# Nanobody substitutions against SUVR2

The target is inactive histone-lysine N-methyltransferase SUVR2 from Pentapetalae, possibly a single domain of it.

Target sequence: MNKKETKTRVANAFRAMKAIGISEDKVKPVLKSLLILYDKNWALIEEENYRALADAIFERDELEAAEQSKKKIVNSQTTIRKKQPRQLKSLSGR

Starting nanobody, numbered sequentially along the chain: QVQLVESGGGLVQAGGSLRLSCAASGITSGVFSLGWYRQAPGKERELVAGIYMSRDRPYYADSVKGRFTISRDNAKNTVYLQMNSLKPEDTAVYYCAALDLRVDPEMYWGQGTQVTVSS

Predicted structure:
Amino acid sequence: MNKKETKTRVANAFRAMKAIGISEDKVKPVLKSLLILYDKNWALIEEENYRALADAIFERDELEAAEQSKKKIVNSQTTIRKKQPRQLKSLSGR
Amino acid sequence: QVQLVESGGGLVQAGGSLRLSCAASGITSGVFSLGWYRQAPGKERELVAGIYMSRDRPYYADSVKGRFTISRDNAKNTVYLQMNSLKPEDTAVYYCAALDLRVDPEMYWGQGTQVTVSS
Repeated sequence: MNKKETKTRVANAFRAMKAIGISEDKVKPVLKSLLILYDKNWALIEEENYRALADAIFERDELEAAEQSKKKIVNSQTTIRKKQPRQLKSLSGR
Repeated sequence: QVQLVESGGGLVQAGGSLRLSCAASGITSGVFSLGWYRQAPGKERELVAGIYMSRDRPYYADSVKGRFTISRDNAKNTVYLQMNSLKPEDTAVYYCAALDLRVDPEMYWGQGTQVTVSS
């Protein structure tokens, strides 16, 4: 596959993802991963109107969101534990 | 960490069959696909077949469609490659691999199993 054909296929993938609200910044790293996965077989990327590309981007976003939620819960639990001894002492008034 | 161990390779006559197994451990929700690749001497590694973990759907390289079948045992975290109607050009080291979306786009690779098809 020549460089001109590759550029066209990349542009088409970006256009297809933009049509469903996915920015180029999210597409680029996943497209690179799928090219490695499929051994540069673009037919597998383009199959089912880029379904695998959309699925992989969505799954990556879900994993990232889950990691951020875990960070918030841990930070909140750490903050609560540090404050709880003082709050309990104040409430008990002993 | 995903760890992959292949087995089932060997010597077989043309027209014969082999079944490869890939025992996977450390599989996380971030693994998008498990698959088989092969590399013959002096050639680049190439895709053979894969299976999407979320929808359990196979995909194949054109050269093996109709002859090879990939499947997964949900209970054992094991992926199989049933290879039928083997040809001398199928001779290669076969690798199991996983794509994990959590780690920057890298594939985890097994150590490989040799398949030799004699005429």

All structures and effects described here are unverified predictions, computed rather than measured.

## CDR3 and the CDR2 flank

Trial 1 made the substitution Asp104Glu in CDR3, where the aspartate had no steady contact with the target. For Asp104Glu, the model expected binding to rise. The glutamate packed against target Ser33 and Arg60 and formed a salt bridge with the latter, probably thanks to its extra reach. It was kept.

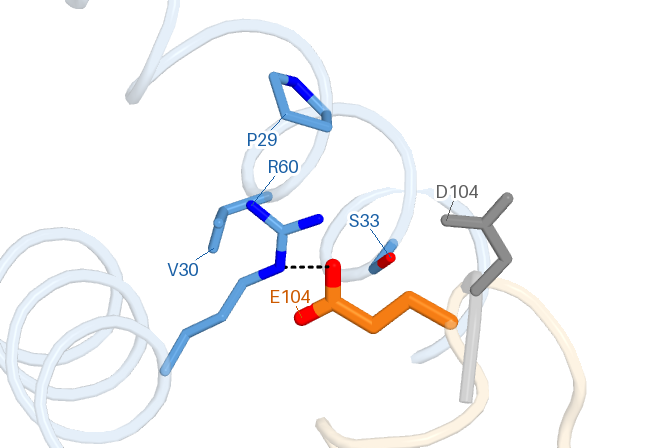
Asp104Glu near target Ser33 and Arg60, with the old side chain gray, the new one orange and target residues blue. Only one of the repeated predictions is pictured each time, with dashes for its possible hydrogen bonds; the text counts only contacts that most of the models share.

Trial 2 combined Arg57Gly and Tyr59Ile in CDR2. Arg57 had formed salt bridges with target Glu47 and Glu48, while Tyr59 lay against target Tyr38 and Leu44. With both in place, the target was predicted to be engaged far worse than by the best design so far. No reliable binding mode emerged, perhaps because a charge and a ring were removed together.

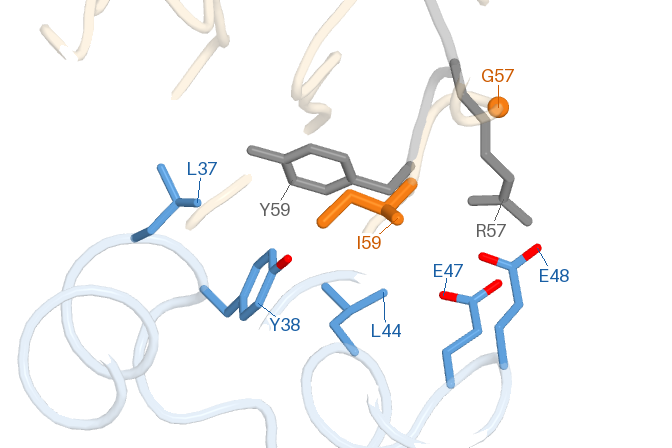
Arg57Gly and Tyr59Ile laid onto the earlier pose, near target Tyr38, Leu44, Glu47 and Glu48.

## The surface around target Leu37 and Tyr38

Trial 3 paired Phe32His with Tyr59Trp. In CDR1, Phe32 had rested on target Leu34, Leu37, Ala52, Asp55, Ala56 and Glu59, and Tyr59 on target Tyr38 and Leu44. In this variant, the binder's modelled hold was weaker. Trp59 kept the tyrosine's partners and added target Leu37, but His32 retained only target Ala56. The smaller, more polar ring may have suited that largely nonpolar patch poorly, though neither substitution was tested alone.

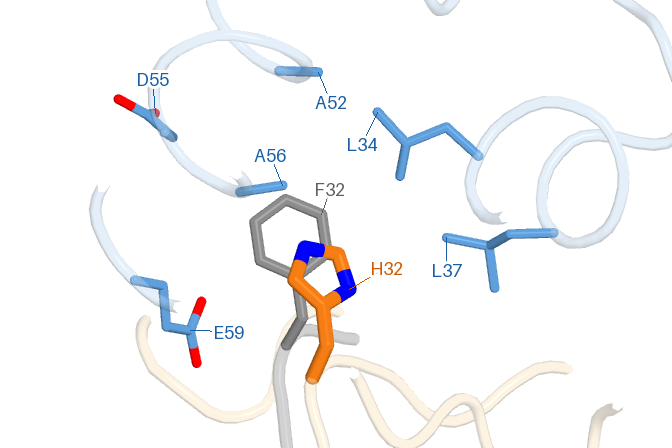
Phe32His among target Leu34, Leu37, Ala52, Asp55, Ala56 and Glu59.

Trial 4 tested Leu99Ile in CDR3, where leucine packed against target Ser33 and Leu37. The variant was annotated as sharply lowering predicted affinity, and the model could not place it with confidence. Isoleucine is similarly hydrophobic but branches nearer the backbone, so shape may matter here.

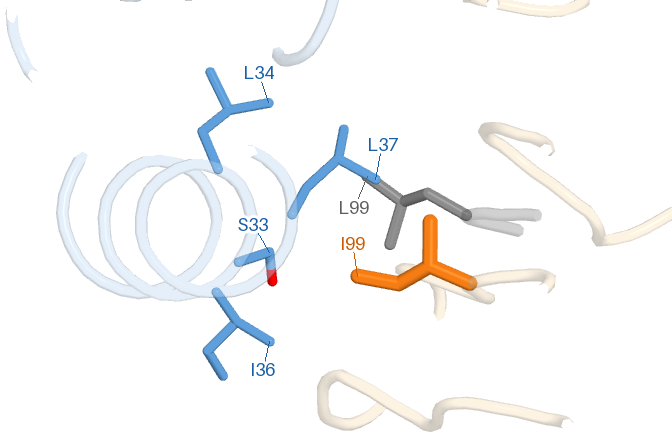
Leu99Ile beside target Ser33, Leu34, Ile36 and Leu37.

Trial 5 introduced Tyr52Lys in CDR2. The tyrosine had hydrogen-bonded to target Tyr38 and packed against it and Ala52. For Tyr52Lys, the model expected binding to fall steeply. Lysine only grazed those residues, and binder Arg55 lost its salt bridge to target Glu48. The ring's interactions were apparently given up with little in return.

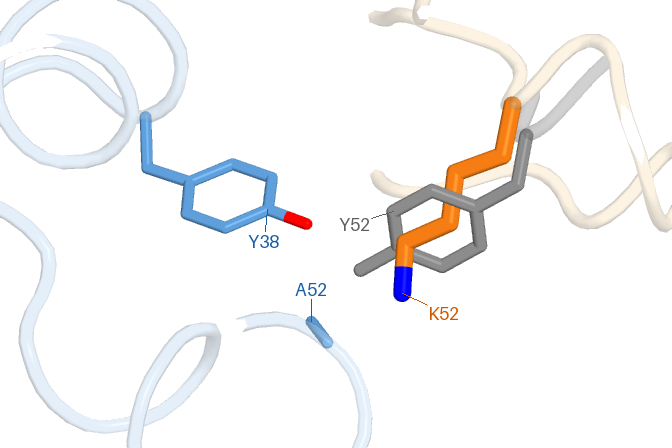
Tyr52Lys beside target Tyr38 and Ala52.

Trial 6 combined Gly30Thr, Phe32Leu and Ser54Val. Gly30 had brushed target Leu63, Phe32 had covered the patch between target Leu37 and Ala56, and Ser54 had hydrogen-bonded to target Glu59. With these in place, predicted engagement was far worse, and no dependable pose was found. Losing the ring or the hydroxyl could each have contributed.

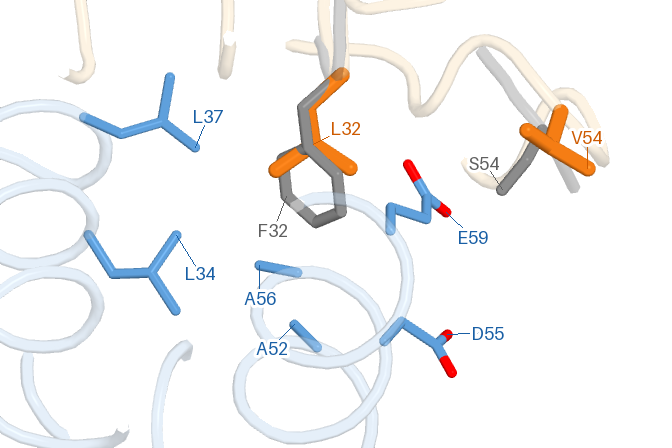
Phe32Leu and Ser54Val laid onto the earlier pose, near target Leu37, Ala56 and Glu59.

## The CDR3 loop and the edges of the site

Trial 7 made Val103Pro and Pro105Leu. Val103 had no lasting target contact, and Pro105 sat against target Ser33 and Ile36. In this variant, the binder's computed hold was stronger. Leu105 spread across target Pro29, Val30, Ser33 and Arg60. The backbone of binder Leu101 gained a hydrogen bond to target Arg60, while binder Glu104 lost its contacts, salt bridge included. Leucine's broader packing may have helped, as may loop stiffening by Pro103, which made no steady contact itself. Both were carried forward.

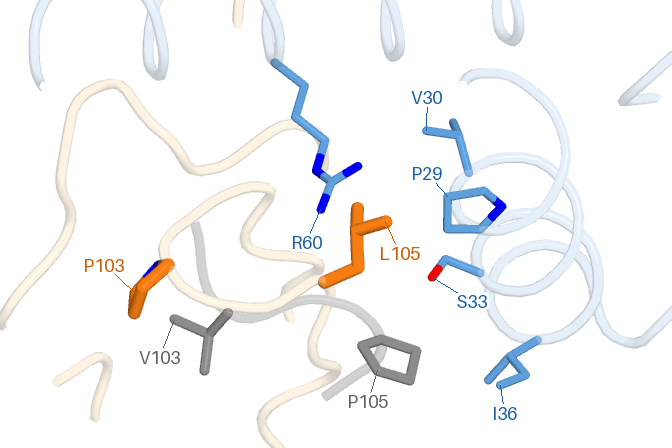
Val103Pro and Pro105Leu near target Pro29, Val30, Ser33, Ile36 and Arg60.

Trial 8 combined Ser29Met, Arg57Asn and Tyr59Val. Ser29 had skimmed target Leu63, Arg57 had paired with target Glu47 and Glu48, and Tyr59 had covered target Tyr38 and Leu44. The variant was annotated as greatly lowering predicted affinity. Met29 found no steady partner, Asn57 hydrogen-bonded to target Asp55, and Val59 kept the tyrosine's neighbors. The binder shifted, pulling Phe32 off target Leu34, Leu37 and Ala52, which plausibly added to the cost of the lost salt bridges.

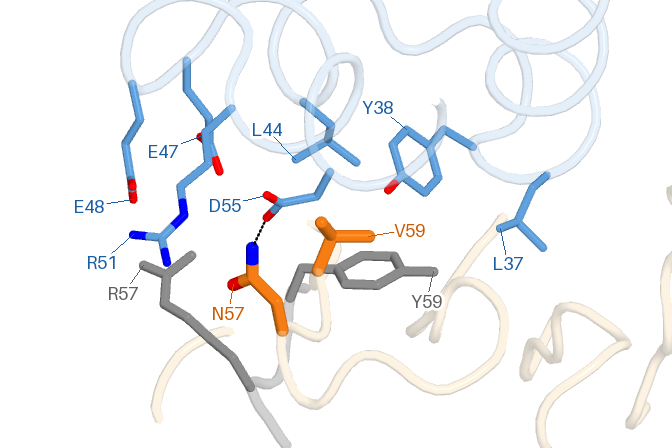
Arg57Asn and Tyr59Val near target Tyr38, Leu44, Glu47, Glu48 and Asp55.

Trial 9 brought together Gly30Glu, Tyr59Met and Arg102Asn. Gly30 had lain at the fringe of target Leu63, and Tyr59 on target Tyr38 and Leu44. Arg102 had packed against target Arg60, Leu63 and Glu64, with salt bridges to Glu64 and Glu67. For this set, the model expected binding to fall heavily. It offered no trustworthy pose, so contacts could not explain the drop.

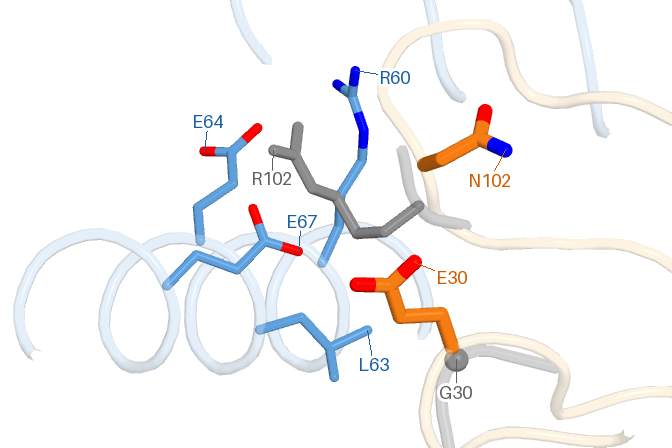
Gly30Glu and Arg102Asn laid onto the earlier pose, near target Arg60, Leu63, Glu64 and Glu67.

Trial 10 tested Ser29Ile, Tyr59Arg and Leu105Glu. The old residues had respectively grazed target Leu63, packed on target Tyr38 and Leu44, and covered the patch around target Pro29 and Val30. With these in place, the target was predicted to be engaged less well. Ile29 made no steady contact, while Arg59 formed a salt bridge with target Asp55 and Glu105 with target Lys32. The pose moved and binder Phe32 again lost much of its packing, suggesting that the new charge pairs did not repay the nonpolar contact lost.

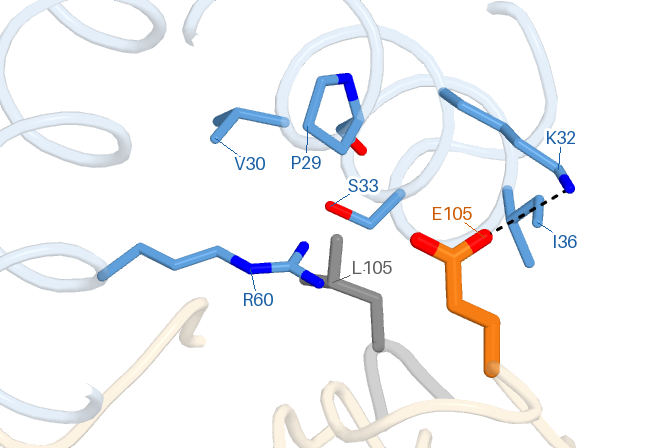
Leu105Glu near target Pro29, Val30, Lys32, Ser33 and Arg60.

Trial 11 paired Ser54Tyr with Leu101Arg. Ser54 had hydrogen-bonded to target Glu59, and Leu101 had packed against target Glu59, Arg60 and Leu63. In this variant, the modelled hold was far weaker, and the binder's placement was uncertain. Arg101 might have been repelled by target Arg60, or the rigid tyrosine might have fitted poorly.

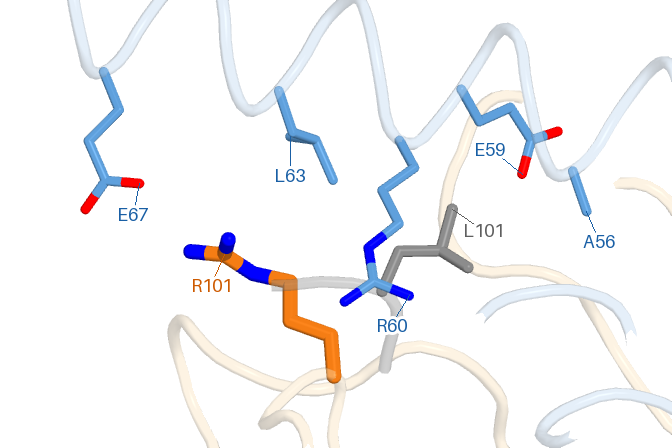
Leu101Arg near target Ala56, Glu59, Arg60 and Leu63.

Trial 12 combined Tyr52Asp, Leu101Asn and Arg102Leu. Tyr52 had contacted target Tyr38 and Ala52, Leu101 target Glu59, Arg60 and Leu63, and Arg102 the target stretch from Arg60 to Glu67. The variant was annotated as strongly lowering predicted affinity. Asp52 still hydrogen-bonded to target Tyr38 but did not pack there. Asn101 bonded to the backbone of target Ala56 but left Glu59 and Leu63, and Leu102 kept some packing without the salt bridges. Hydrogen bonds seemingly could not offset these combined losses.

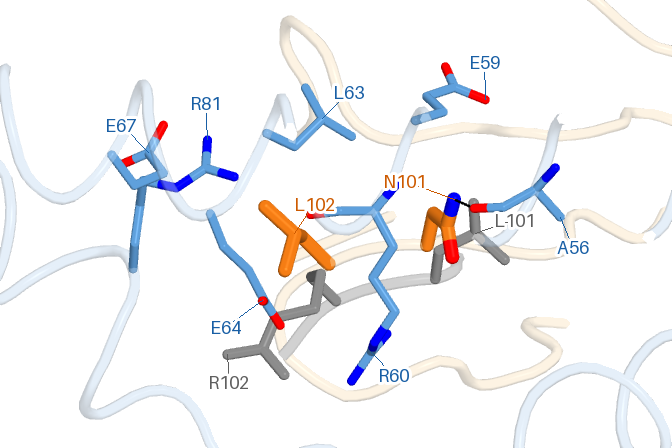
Leu101Asn and Arg102Leu near target Ala56, Arg60, Leu63 and Glu64, with the old binder laid onto the new pose.

Trial 13 made Ser29Tyr and Ser33Glu in CDR1, where Ser29 had lightly touched target Leu63 and Ser33 had packed against target Leu37. For this pair, the model expected binding to fall sharply, and it settled on no credible pose. Forcing a larger, charged group against that leucine is one possible cause.

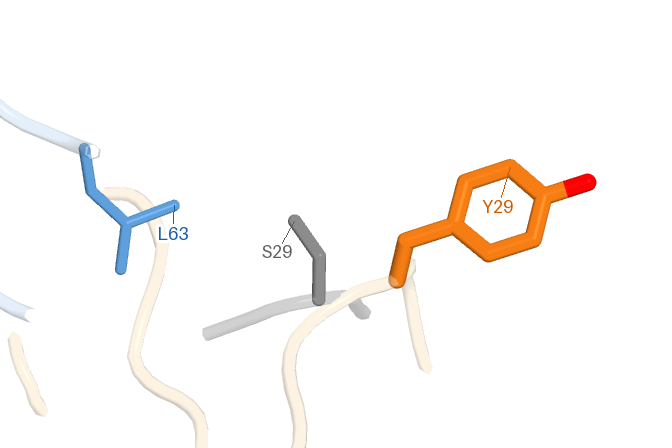
Ser29Tyr laid onto the earlier pose, near target Leu63.

## CDR2 and the target's acidic residues

Trial 14 combined Ser29Arg, Arg55Lys and Tyr59Phe. Ser29 had been marginally in contact with target Leu63, and Tyr59 had rested on target Tyr38 and Leu44. Arg55 had formed salt bridges with target Glu48 and Asp55 while lying against the like-charged Arg51. With these in place, predicted engagement was worse than for the best design so far. Arg29 paired with target Glu62, and Phe59 preserved the ring's packing. However, Lys55 formed no salt bridges and binder Arg57 lost its own, a combined loss that may have outweighed the gain.

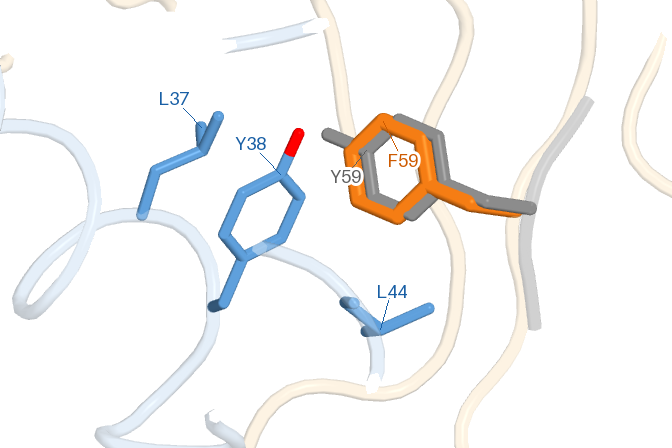
Tyr59Phe against target Leu37, Tyr38 and Leu44.

Trial 15 tested Tyr52Arg alone, replacing the ring that touched target Tyr38 and Ala52. In this variant, the binder's predicted hold was essentially unchanged. Arg52 formed salt bridges with target Asp55 and Glu59, while binder Arg55 lost its link to Asp55. Arginine's longer reach and broad charged tip may have let it compensate for the ring where lysine had not. The substitution was not adopted from this trial.

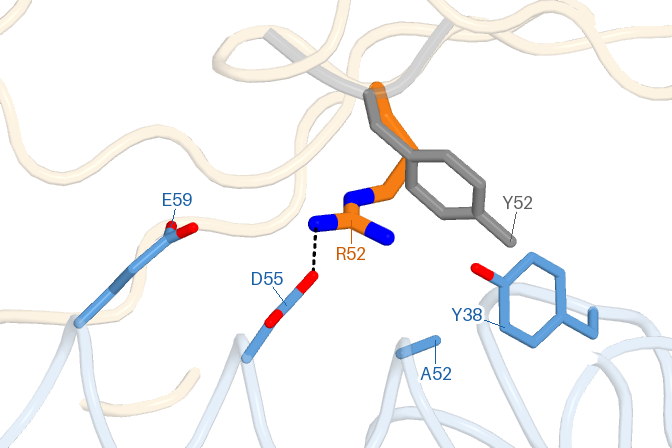
Tyr52Arg near target Tyr38, Ala52, Asp55 and Glu59.

Trial 16 combined Ser33Ala, Tyr52Arg and Ser54Arg. Binder Ser33 had touched target Leu37, Tyr52 target Tyr38 and Ala52, and Ser54 target Glu59. The variant was annotated as enhancing predicted affinity. Ala33 stayed on target Leu37, Arg52 paired with target Asp55 and Glu59, and Arg54 with target Glu59 and Glu62. Framework Leu47 also gained a backbone hydrogen bond to target Asp39. Since Tyr52Arg alone was neutral, the gain probably needed the added charge at 54, the less polar residue at 33, or both. All three were kept.

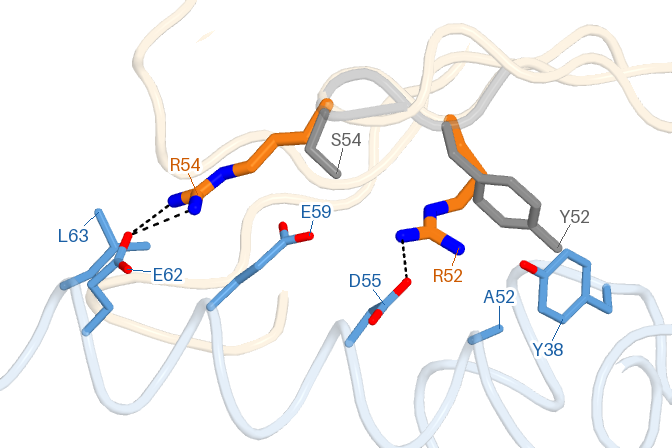
Tyr52Arg and Ser54Arg near target Asp55, Glu59 and Glu62.

Trial 17 made Arg55Thr, removing a side chain that paired with target Glu48 and lay against target Arg51. For Arg55Thr, the model expected binding to hold about level. Threonine scarcely reached target Arg51, and binder Arg57 lost its bridge to target Glu47. Relief of repulsion at position 55 may have balanced the lost attraction. Arg55 was retained.

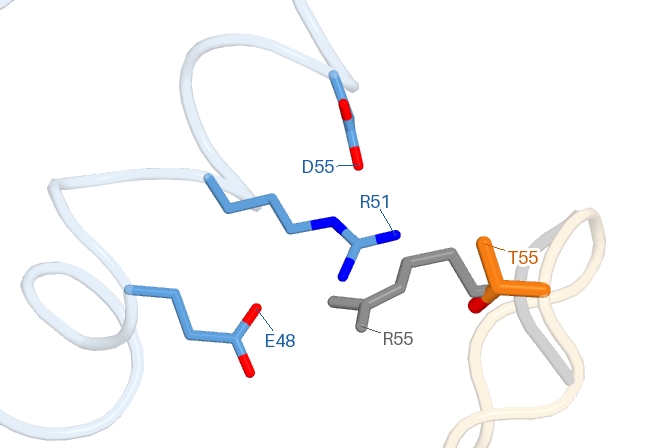
Arg55Thr near target Glu48, Arg51 and Asp55.

Trial 18 paired Arg54Lys with Leu99Tyr. Arg54 had bridged target Glu59 and Glu62, and Leu99 had packed against target Ser33 and Leu37. With both in place, the target was predicted to be engaged far worse. Lys54 kept only the bridge to Glu62. Tyr99 touched the same residues as leucine, but framework Tyr37 lost its packing on target Leu37. Crowding by the ring would fit the sensitivity seen with Leu99Ile, though the lysine may share the blame.

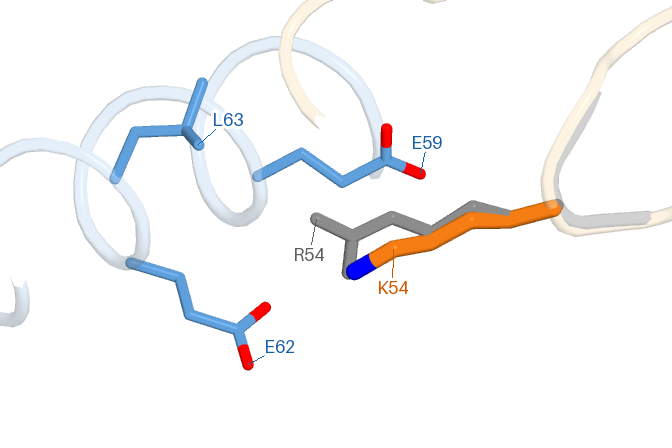
Arg54Lys near target Glu59, Glu62 and Leu63.

Trial 19 tested Arg102His. The arginine had packed on target Leu63 and Glu64 and formed salt bridges with Glu64 and Glu67, close to the like-charged Arg60. In this variant, the computed hold was about the same. Histidine kept the packing but lost both the bridges and the repulsion, which may have roughly cancelled. Arg102 was retained.

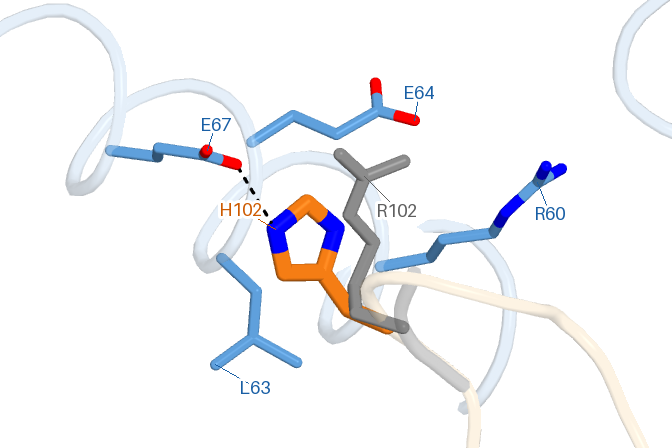
Arg102His near target Arg60, Leu63, Glu64 and Glu67.

## The whole interface

The best design overall came from trial 16 and carried Ser33Ala, Tyr52Arg, Ser54Arg, Val103Pro, Asp104Glu and Pro105Leu. It was predicted to bind far better than the starting nanobody, with a confidently modelled interface.

Final sequence: QVQLVESGGGLVQAGGSLRLSCAASGITSGVFALGWYRQAPGKERELVAGIRMRRDRPYYADSVKGRFTISRDNAKNTVYLQMNSLKPEDTAVYYCAALDLRPELEMYWGQGTQVTVSS

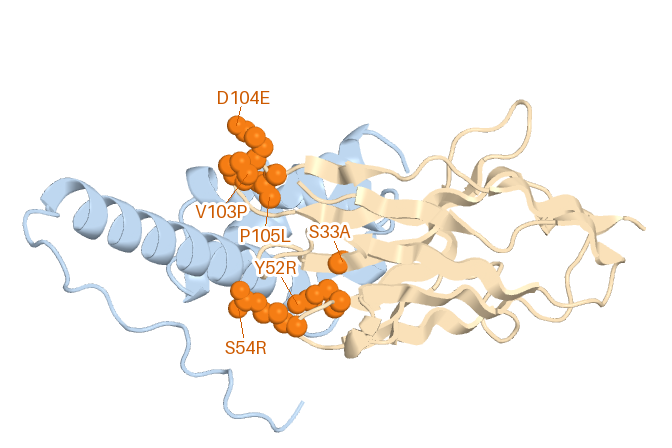
The final complex, with the target pale blue, the binder pale orange and side chains that differ from the start as orange spheres.

The predictions favor a closely fitted nonpolar center around target Leu37, built from binder Phe32, a small residue at 33, framework Tyr37 and leucine at 99. Around it, they favor Tyr59 against target Tyr38 and Leu44, Leu101 against target Arg60 and Leu63, and Leu105 over target Pro29 and Val30, accompanied by Pro103. The evidence for most of these comes from contacts and combined substitutions.

On the target's acidic side, the predictions favor arginines at binder positions 52 and 54, facing Asp55, Glu59 and Glu62, and at 57, facing Glu47 and Glu48. Positions 55 and 102, each near a target arginine, tolerated the loss of their charge. The model argues against reshaping Leu99, assuming lysine can stand in for arginine, and accepting new salt bridges at the expense of the packing around Phe32.